Side-chain replacements in a minibinder against a Campylobacterales O-methyltransferase

The target, a TylF/MycF/NovP-related O-methyltransferase or one domain of it, has this sequence: MFNLPNFEDMYEFENNYMLTTKPNRIGKLLVQFELLQKTKTIPGDIVEFGIFKGASFSRLAIFRNLLGMENSKKLIGFDIFGKFPDAKTEKDKIQKHQFTIFAGDESISDDQLFSVLLNNGCNKNIDLIAGDICESLPDYLIQNAATKFSFINLDVDLENVTSIILENCYSRLNRGGDYYV

The starting binder has 74 residues: MPAFNPENFEENLELIHEFVDKDGERWEAYELPDAGDYGYTFVFKQVDADDGAGIIFIRARTPERQKHVVSVLR

Modelled complex:
Amino acid sequence: MFNLPNFEDMYEFENNYMLTTKPNRIGKLLVQFELLQKTKTIPGDIVEFGIFKGASFSRLAIFRNLLGMENSKKLIGFDIFGKFPDAKTEKDKIQKHQFTIFAGDESISDDQLFSVLLNNGCNKNIDLIAGDICESLPDYLIQNAATKFSFINLDVDLENVTSIILENCYSRLNRGGDYYV
Amino acid sequence: MPAFNPENFEENLELIHEFVDKDGERWEAYELPDAGDYGYTFVFKQVDADDGAGIIFIRARTPERQKHVVSVLR
């Protein structure tokens, strides 16, 4: 089971992160913030596929808060919220085995991630969708037929999962400027 | 020489490909050049008449992942 860090240790974690990080890690955060900011005038929600330990999703929630977009943009997370599902292709089996050897096979639960967002106050307008993305994403879009996206963060390593995400979301990605008259 | 432009972070993206998808829409695929020890970062942007086209942000362990994304969108 994934164990949440103690929220009271924030100073220790911040110091340790700053002493161990690298410029490209910070640069990636800054690029992501700038790109997210550019979606402010574009209708559509923010979605992340592949949450794992929850650091990226929590960061998107914080950025959305800092950018003043919590009312206008839902933040949607798709993950199994548990162990990785069985791989379907030989490439995906190899990638899954390599990833689980390196990072472990446990992800944050949806309840744990919600506790993180409650603790930092960025829990408004959040959907956490548990299950196999290959099934849960199509079901979500059927039940939420009007859903459009302005920002997609795709953090899954499995090729068949990636293909299904792109195939379902391609027509849901809003373009800038003239959305509806 | 600096590896990162602090005044416009988007300029630090390096263009890899331009392509046209199955519906005739133009895309630009970028890489953040200093991907770090943990893999690659790719950004896909639709290029249309208006700024602020939708954005796909991808973390990948291999560079072949951006080619796979291109093949699905084409």

The site on the target includes a helical stretch from N24 to T39, a strand from F151 to L154, an acidic loop with D155 and D157, a helix carrying T162, L166 and Y170, and a loop from L173 to G176. The binder's fourth strand pairs with the target strand, and its helix lies along the L166 helix.

All structures and effects described here come from models, and none has been checked by experiment. Each step makes one replacement in the binder and compares the result with the reference, the best design so far.

The first step is N8D, at a loop residue that grazes target E34. Relative to the reference, it seems to leave predicted complex formation about unchanged. D8 puts like charges close together, probably at too peripheral a spot to matter. N8 stays.

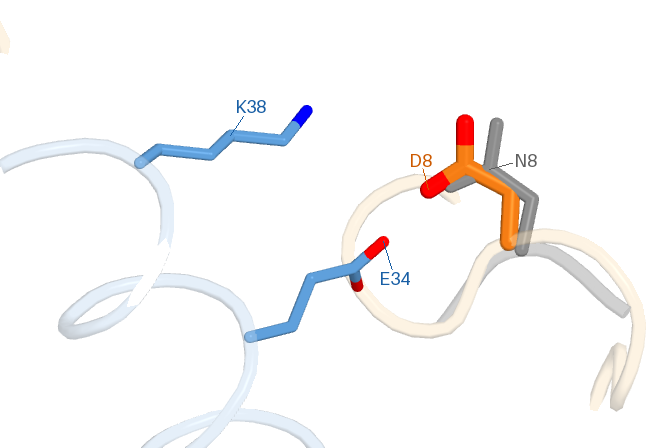
N8D beside target E34 and K38, with the old side chain gray, the new one orange and target residues blue. Each close-up shows one of several predicted models, with close polar atoms joined by dashes; the discussion ignores those that don't recur across predictions.

Q46L changes a third-strand glutamine resting against target R175. The variant is predicted to bind more tightly than the reference. L46 keeps that contact and adds target L173, while binder D48 gains a hydrogen bond to the backbone of target G176. Leucine plausibly suits the nonpolar surface of L173 and the arginine's stem. The variant becomes the reference.

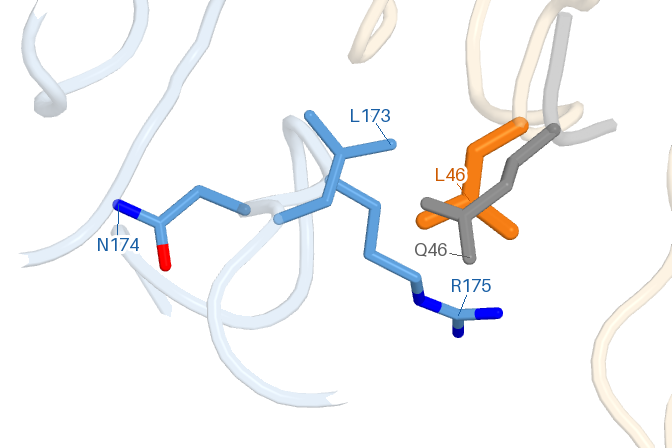
Q46L with target L173, N174 and R175.

R59D reverses a charge on the fourth strand, where the arginine touches target K28 and D155 and bonds to the backbone of L154. In the model, this boosts binding. D59 keeps the backbone bond and forms a salt bridge with K28, while binder A49 and D50 engage target R175. Turning repulsion from K28 into attraction apparently outweighs having D155 nearby. R59D joins Q46L in the reference.

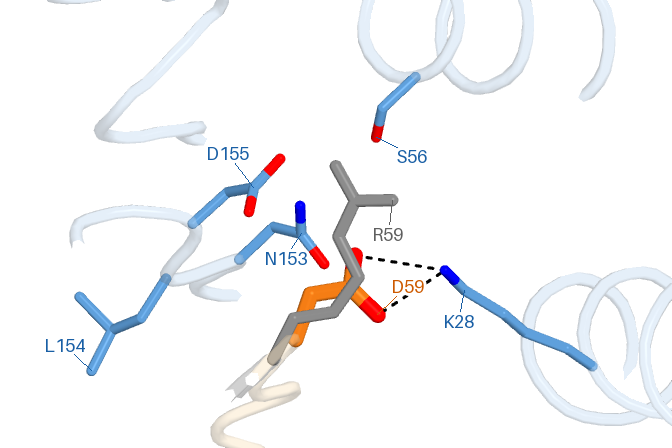
R59D with target K28, N153, L154 and D155.

I56F enlarges a fourth-strand residue lying against target I152 and L173. The variant is expected to associate far less readily. The ring also reaches target L166, but binder A49, D50 and A53 lose contacts with target R175. The bulk may displace that loop, and I56 is kept.

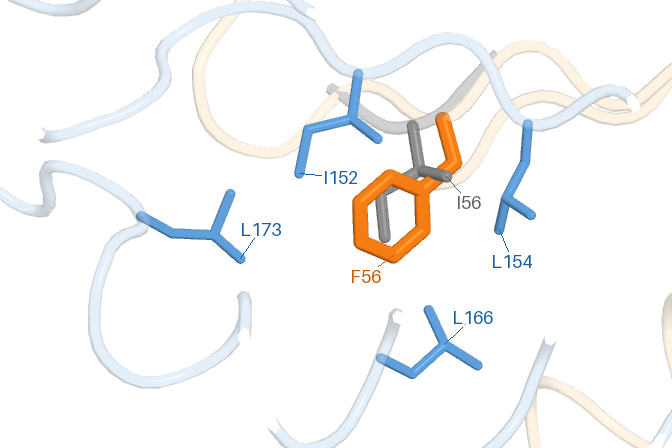
I56F among target I152, L154, L166 and L173.

V69W alters a helix residue touching target L166. With it, the binder may well bind less avidly, by the model's estimate. Tryptophan adds target L154 and T162, yet binder D51 loses target K38. A large ring here may shift how the binder sits, so V69 remains.

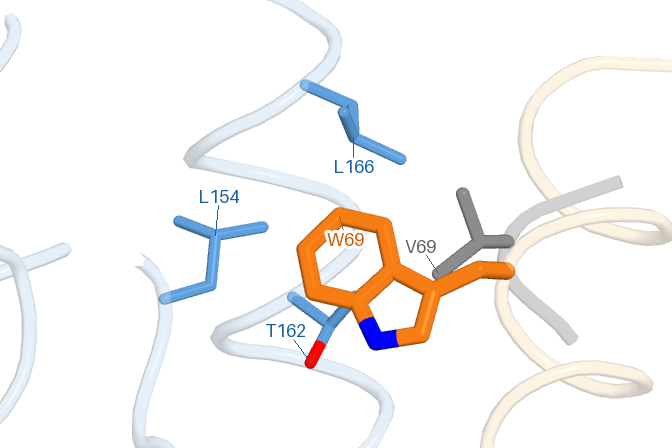
V69W with target L154, T162 and L166.

G52E gives a side chain to a loop glycine that skims target K38, T39, I42 and S150. It is predicted to disfavor complex formation. E52 lies against target I42, a poor partner for a charge, and binder A49 and D50 lose their hold on target R175 and G176. The loop may also need glycine's flexibility. G52 stays.

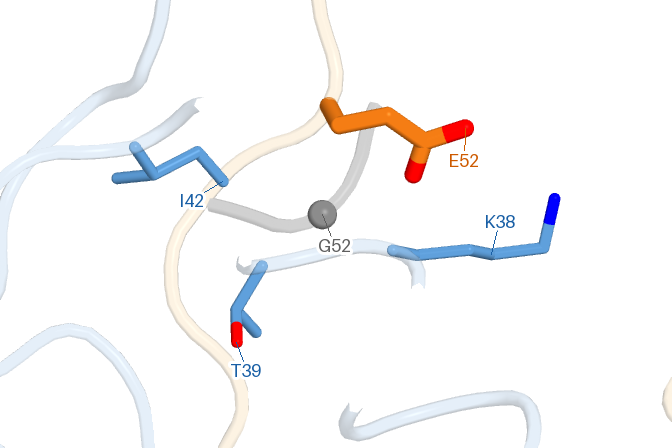
G52E near target K38, T39 and I42.

W27L shrinks a second-strand residue in light contact with target Y170 and L173. This variant should bind far less tightly, according to the model. L27 meets Y170, but binder D23 loses it and the A49 and D50 contacts with target R175 disappear. The tryptophan may support the binder's own structure, and it is retained.

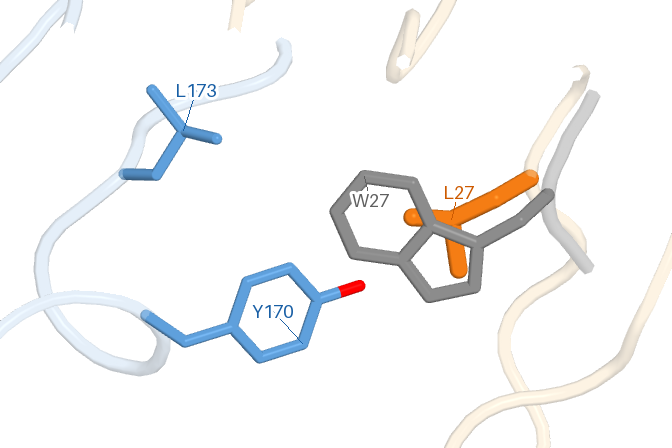
W27L beside target Y170 and L173.

L73E puts a charge at the end of the helix, where leucine leans on target Y170. Computed binding falls sharply. The model cannot place this variant reliably, so its contacts are unknown. Losing a nonpolar partner for the tyrosine is one possible cause. L73 stays.

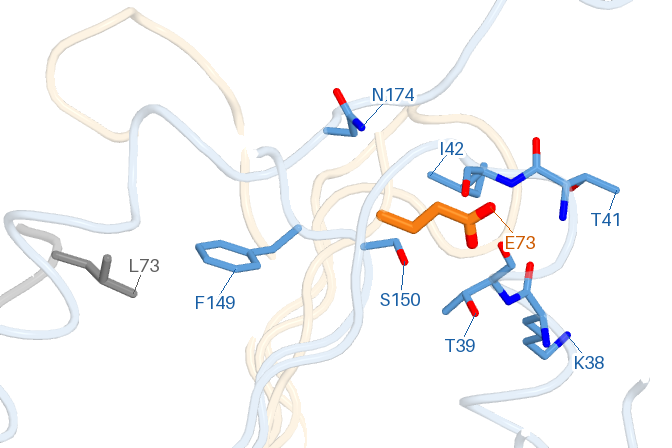
L73E laid onto the reference pose, with target K38, T39, I42 and N174 among the residues drawn.

I58L swaps isomers at a fourth-strand position touching target L154. The variant is expected to associate about as readily as the reference. Leucine makes the same contact, which suggests that either shape serves. The reference keeps I58.

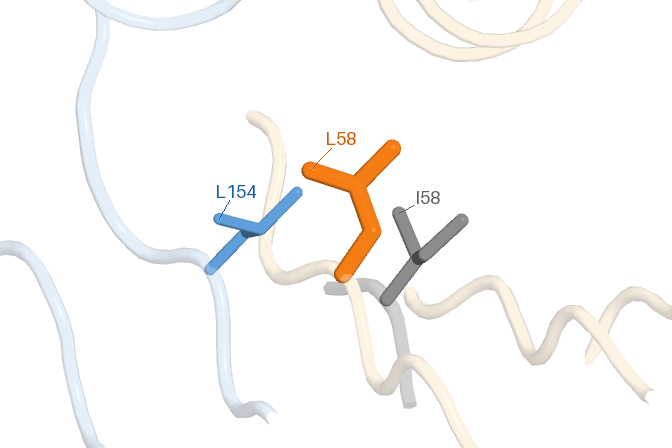
I58L against target L154.

F57H replaces a fourth-strand ring that contacts target K28, Q32, L35, F151 and N153, while its backbone bonds to I152 and L154. The binder is predicted to bind far less avidly. H57 pairs instead with the backbone of target Y179 and V181, and binder A49 and D50 lose target R175. A smaller, polar ring seems unable to hold the original strand pairing. F57 is kept.

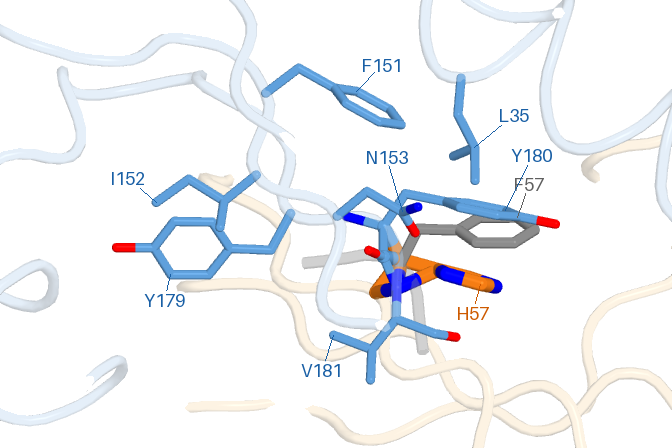
F57H with target L35, F151, I152, N153 and Y179 to V181.

T41V trades a hydroxyl for a methyl on the third strand, at the edge of contact with target K28. In the model, it strongly disfavors complex formation. V41 sits closer against K28, and binder A49 and D50 again lose target R175. A polar group may be preferred beside the lysine, though the contacts hardly explain so large an effect. T41 remains.

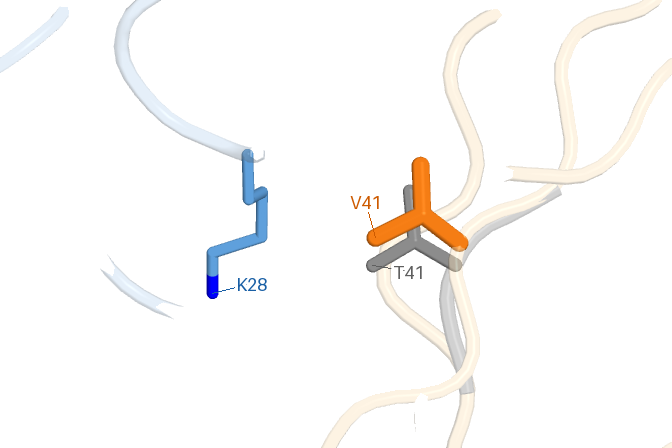
T41V next to target K28.

F9V trims a loop residue that touches target E34 and hydrogen-bonds to it through the backbone. The variant is predicted to bind about as well as the reference. V9 preserves both interactions and meets target L30 and V31, so the ring appears dispensable. With no clear gain, F9 stays.

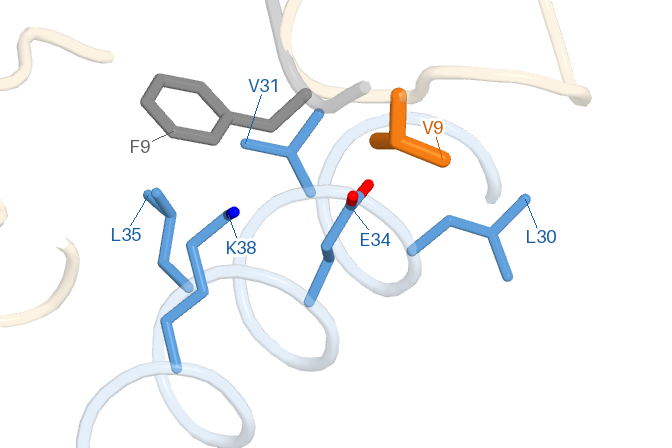
F9V with target L30, V31, E34, L35 and K38.

L13F enlarges a loop residue resting on target V31. This greatly reduces modelled binding. F13 still touches V31, but binder L32 loses target K28 and binder D51 loses target K38. The ring may push the binder away from this helix. L13 is retained.

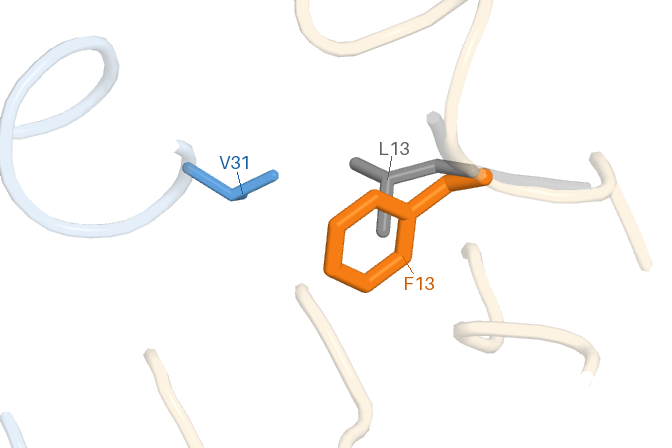
L13F against target V31.

V43W places tryptophan on the third strand, where valine meets target L35. The variant is expected to associate far less readily. W43 keeps L35, while binder L32, D51 and D59 lose contacts with target K28, K38 and D155, respectively. Crowding is the likely reason, and V43 stays.

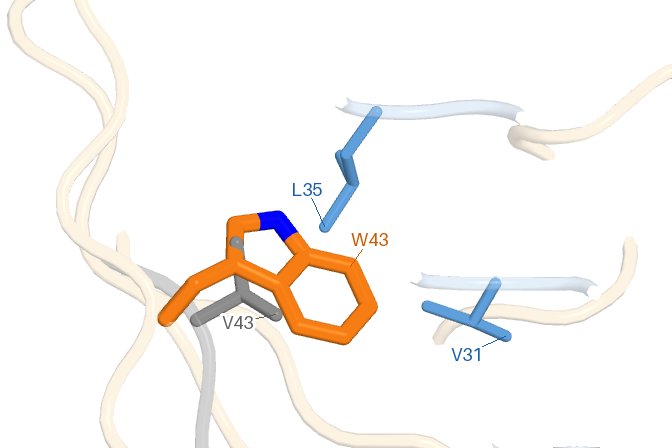
V43W beside target V31 and L35.

F4E changes an N-terminal loop residue that touches target L30. With it, the binder may well bind more avidly, the model suggests. E4 has no lasting target contact, but binder L32 gains target N24 and G27, and binder R65 gains a side-chain contact with target T162. The benefit looks indirect, perhaps because removing the ring lets the binder settle differently. F4E is carried into the reference.

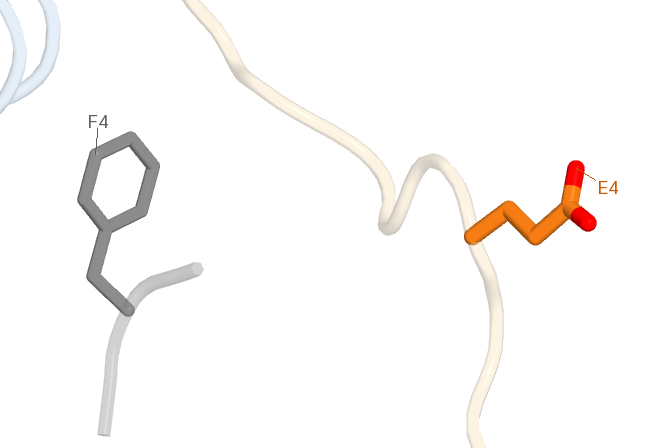
F4E with the old binder laid onto the new pose, and no target residue near enough to draw.

I55V shortens a fourth-strand residue that touches target L35 and bonds to the backbone of I152. Predicted complex formation is essentially unaffected. V55 only brushes L35, F151, I152 and L173, and binder L32 loses target N24, apparently at little cost. I55 is kept.

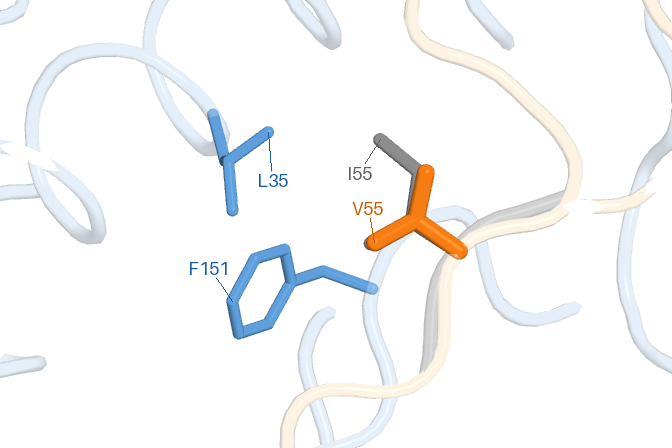
I55V near target L35 and F151.

G54P replaces a loop glycine whose backbone bonds to that of target N174. The variant should bind less tightly, by prediction. P54 touches target I42 and L173, but the N174 bond is gone, as are binder L32's contacts with target N24 and G27. Proline's rigid ring and missing amide hydrogen could account for this. G54 remains.

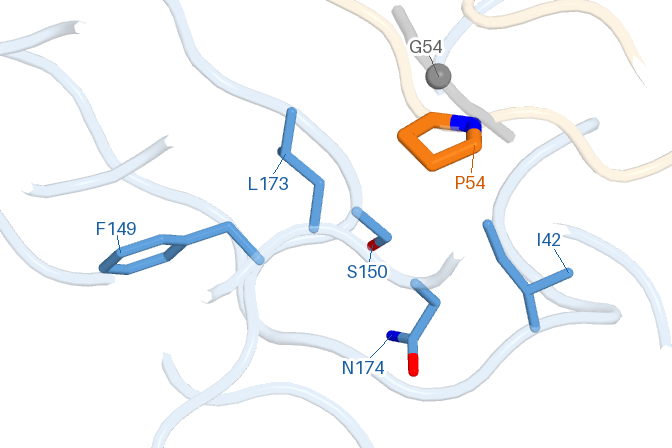
G54P with target I42, F149, S150, L173 and N174.

H68L alters a helix residue lying against target E159 and T162. It reduces binding in the model. Leucine touches the same pair, and binder L32 loses target N24. These polar neighbors may suit histidine better, although the contacts do not settle the matter. H68 stays.

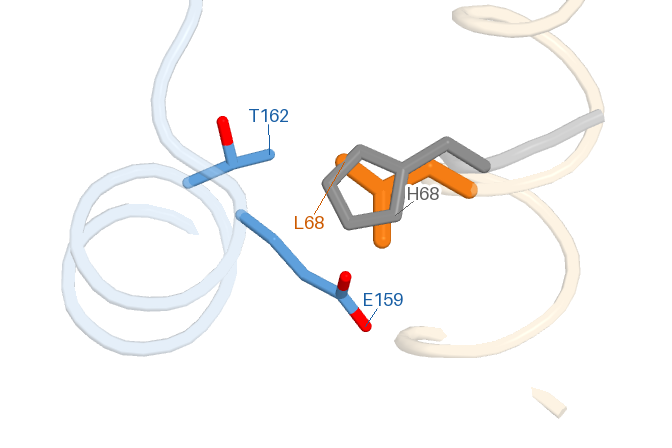
H68L with target E159 and T162.

The best design overall is F4E/Q46L/R59D, which has a confidently modelled interface and is predicted to bind far better than the starting binder: MPAENPENFEENLELIHEFVDKDGERWEAYELPDAGDYGYTFVFKLVDADDGAGIIFIDARTPERQKHVVSVLR

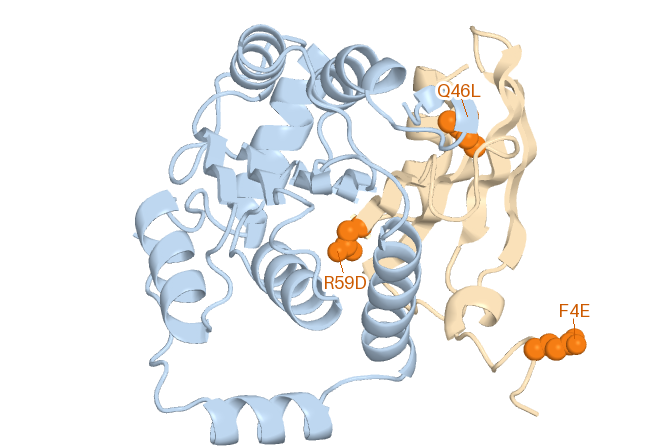
The final complex, with the target pale blue, the binder pale orange and the side chains that differ from the start as orange spheres.

The predictions favor a binder built around its fourth strand, paired with target I152 and L154. That strand wants phenylalanine at 57, modest aliphatic side chains at 55, 56 and 58, and aspartate at 59 facing target K28. Leucine is favored at binder position 46, by target R175, and glycines at 52 and 54 seem to let the intervening loop engage target N174 to G176, a grip that weakens in many of the poorer variants.

Around this core, the models favor keeping binder L13 and V43 against target V31 and L35, along with W27, T41, H68 and L73. Binder positions 8 and 9 tolerate the changes tried, and position 4 does better with glutamate than with phenylalanine. The main things to avoid are large rings at 13, 43, 56 and 69, histidine at 57, glutamate at 52 or 73, and proline at 54. On this target, an extra local contact often comes at the price of others elsewhere.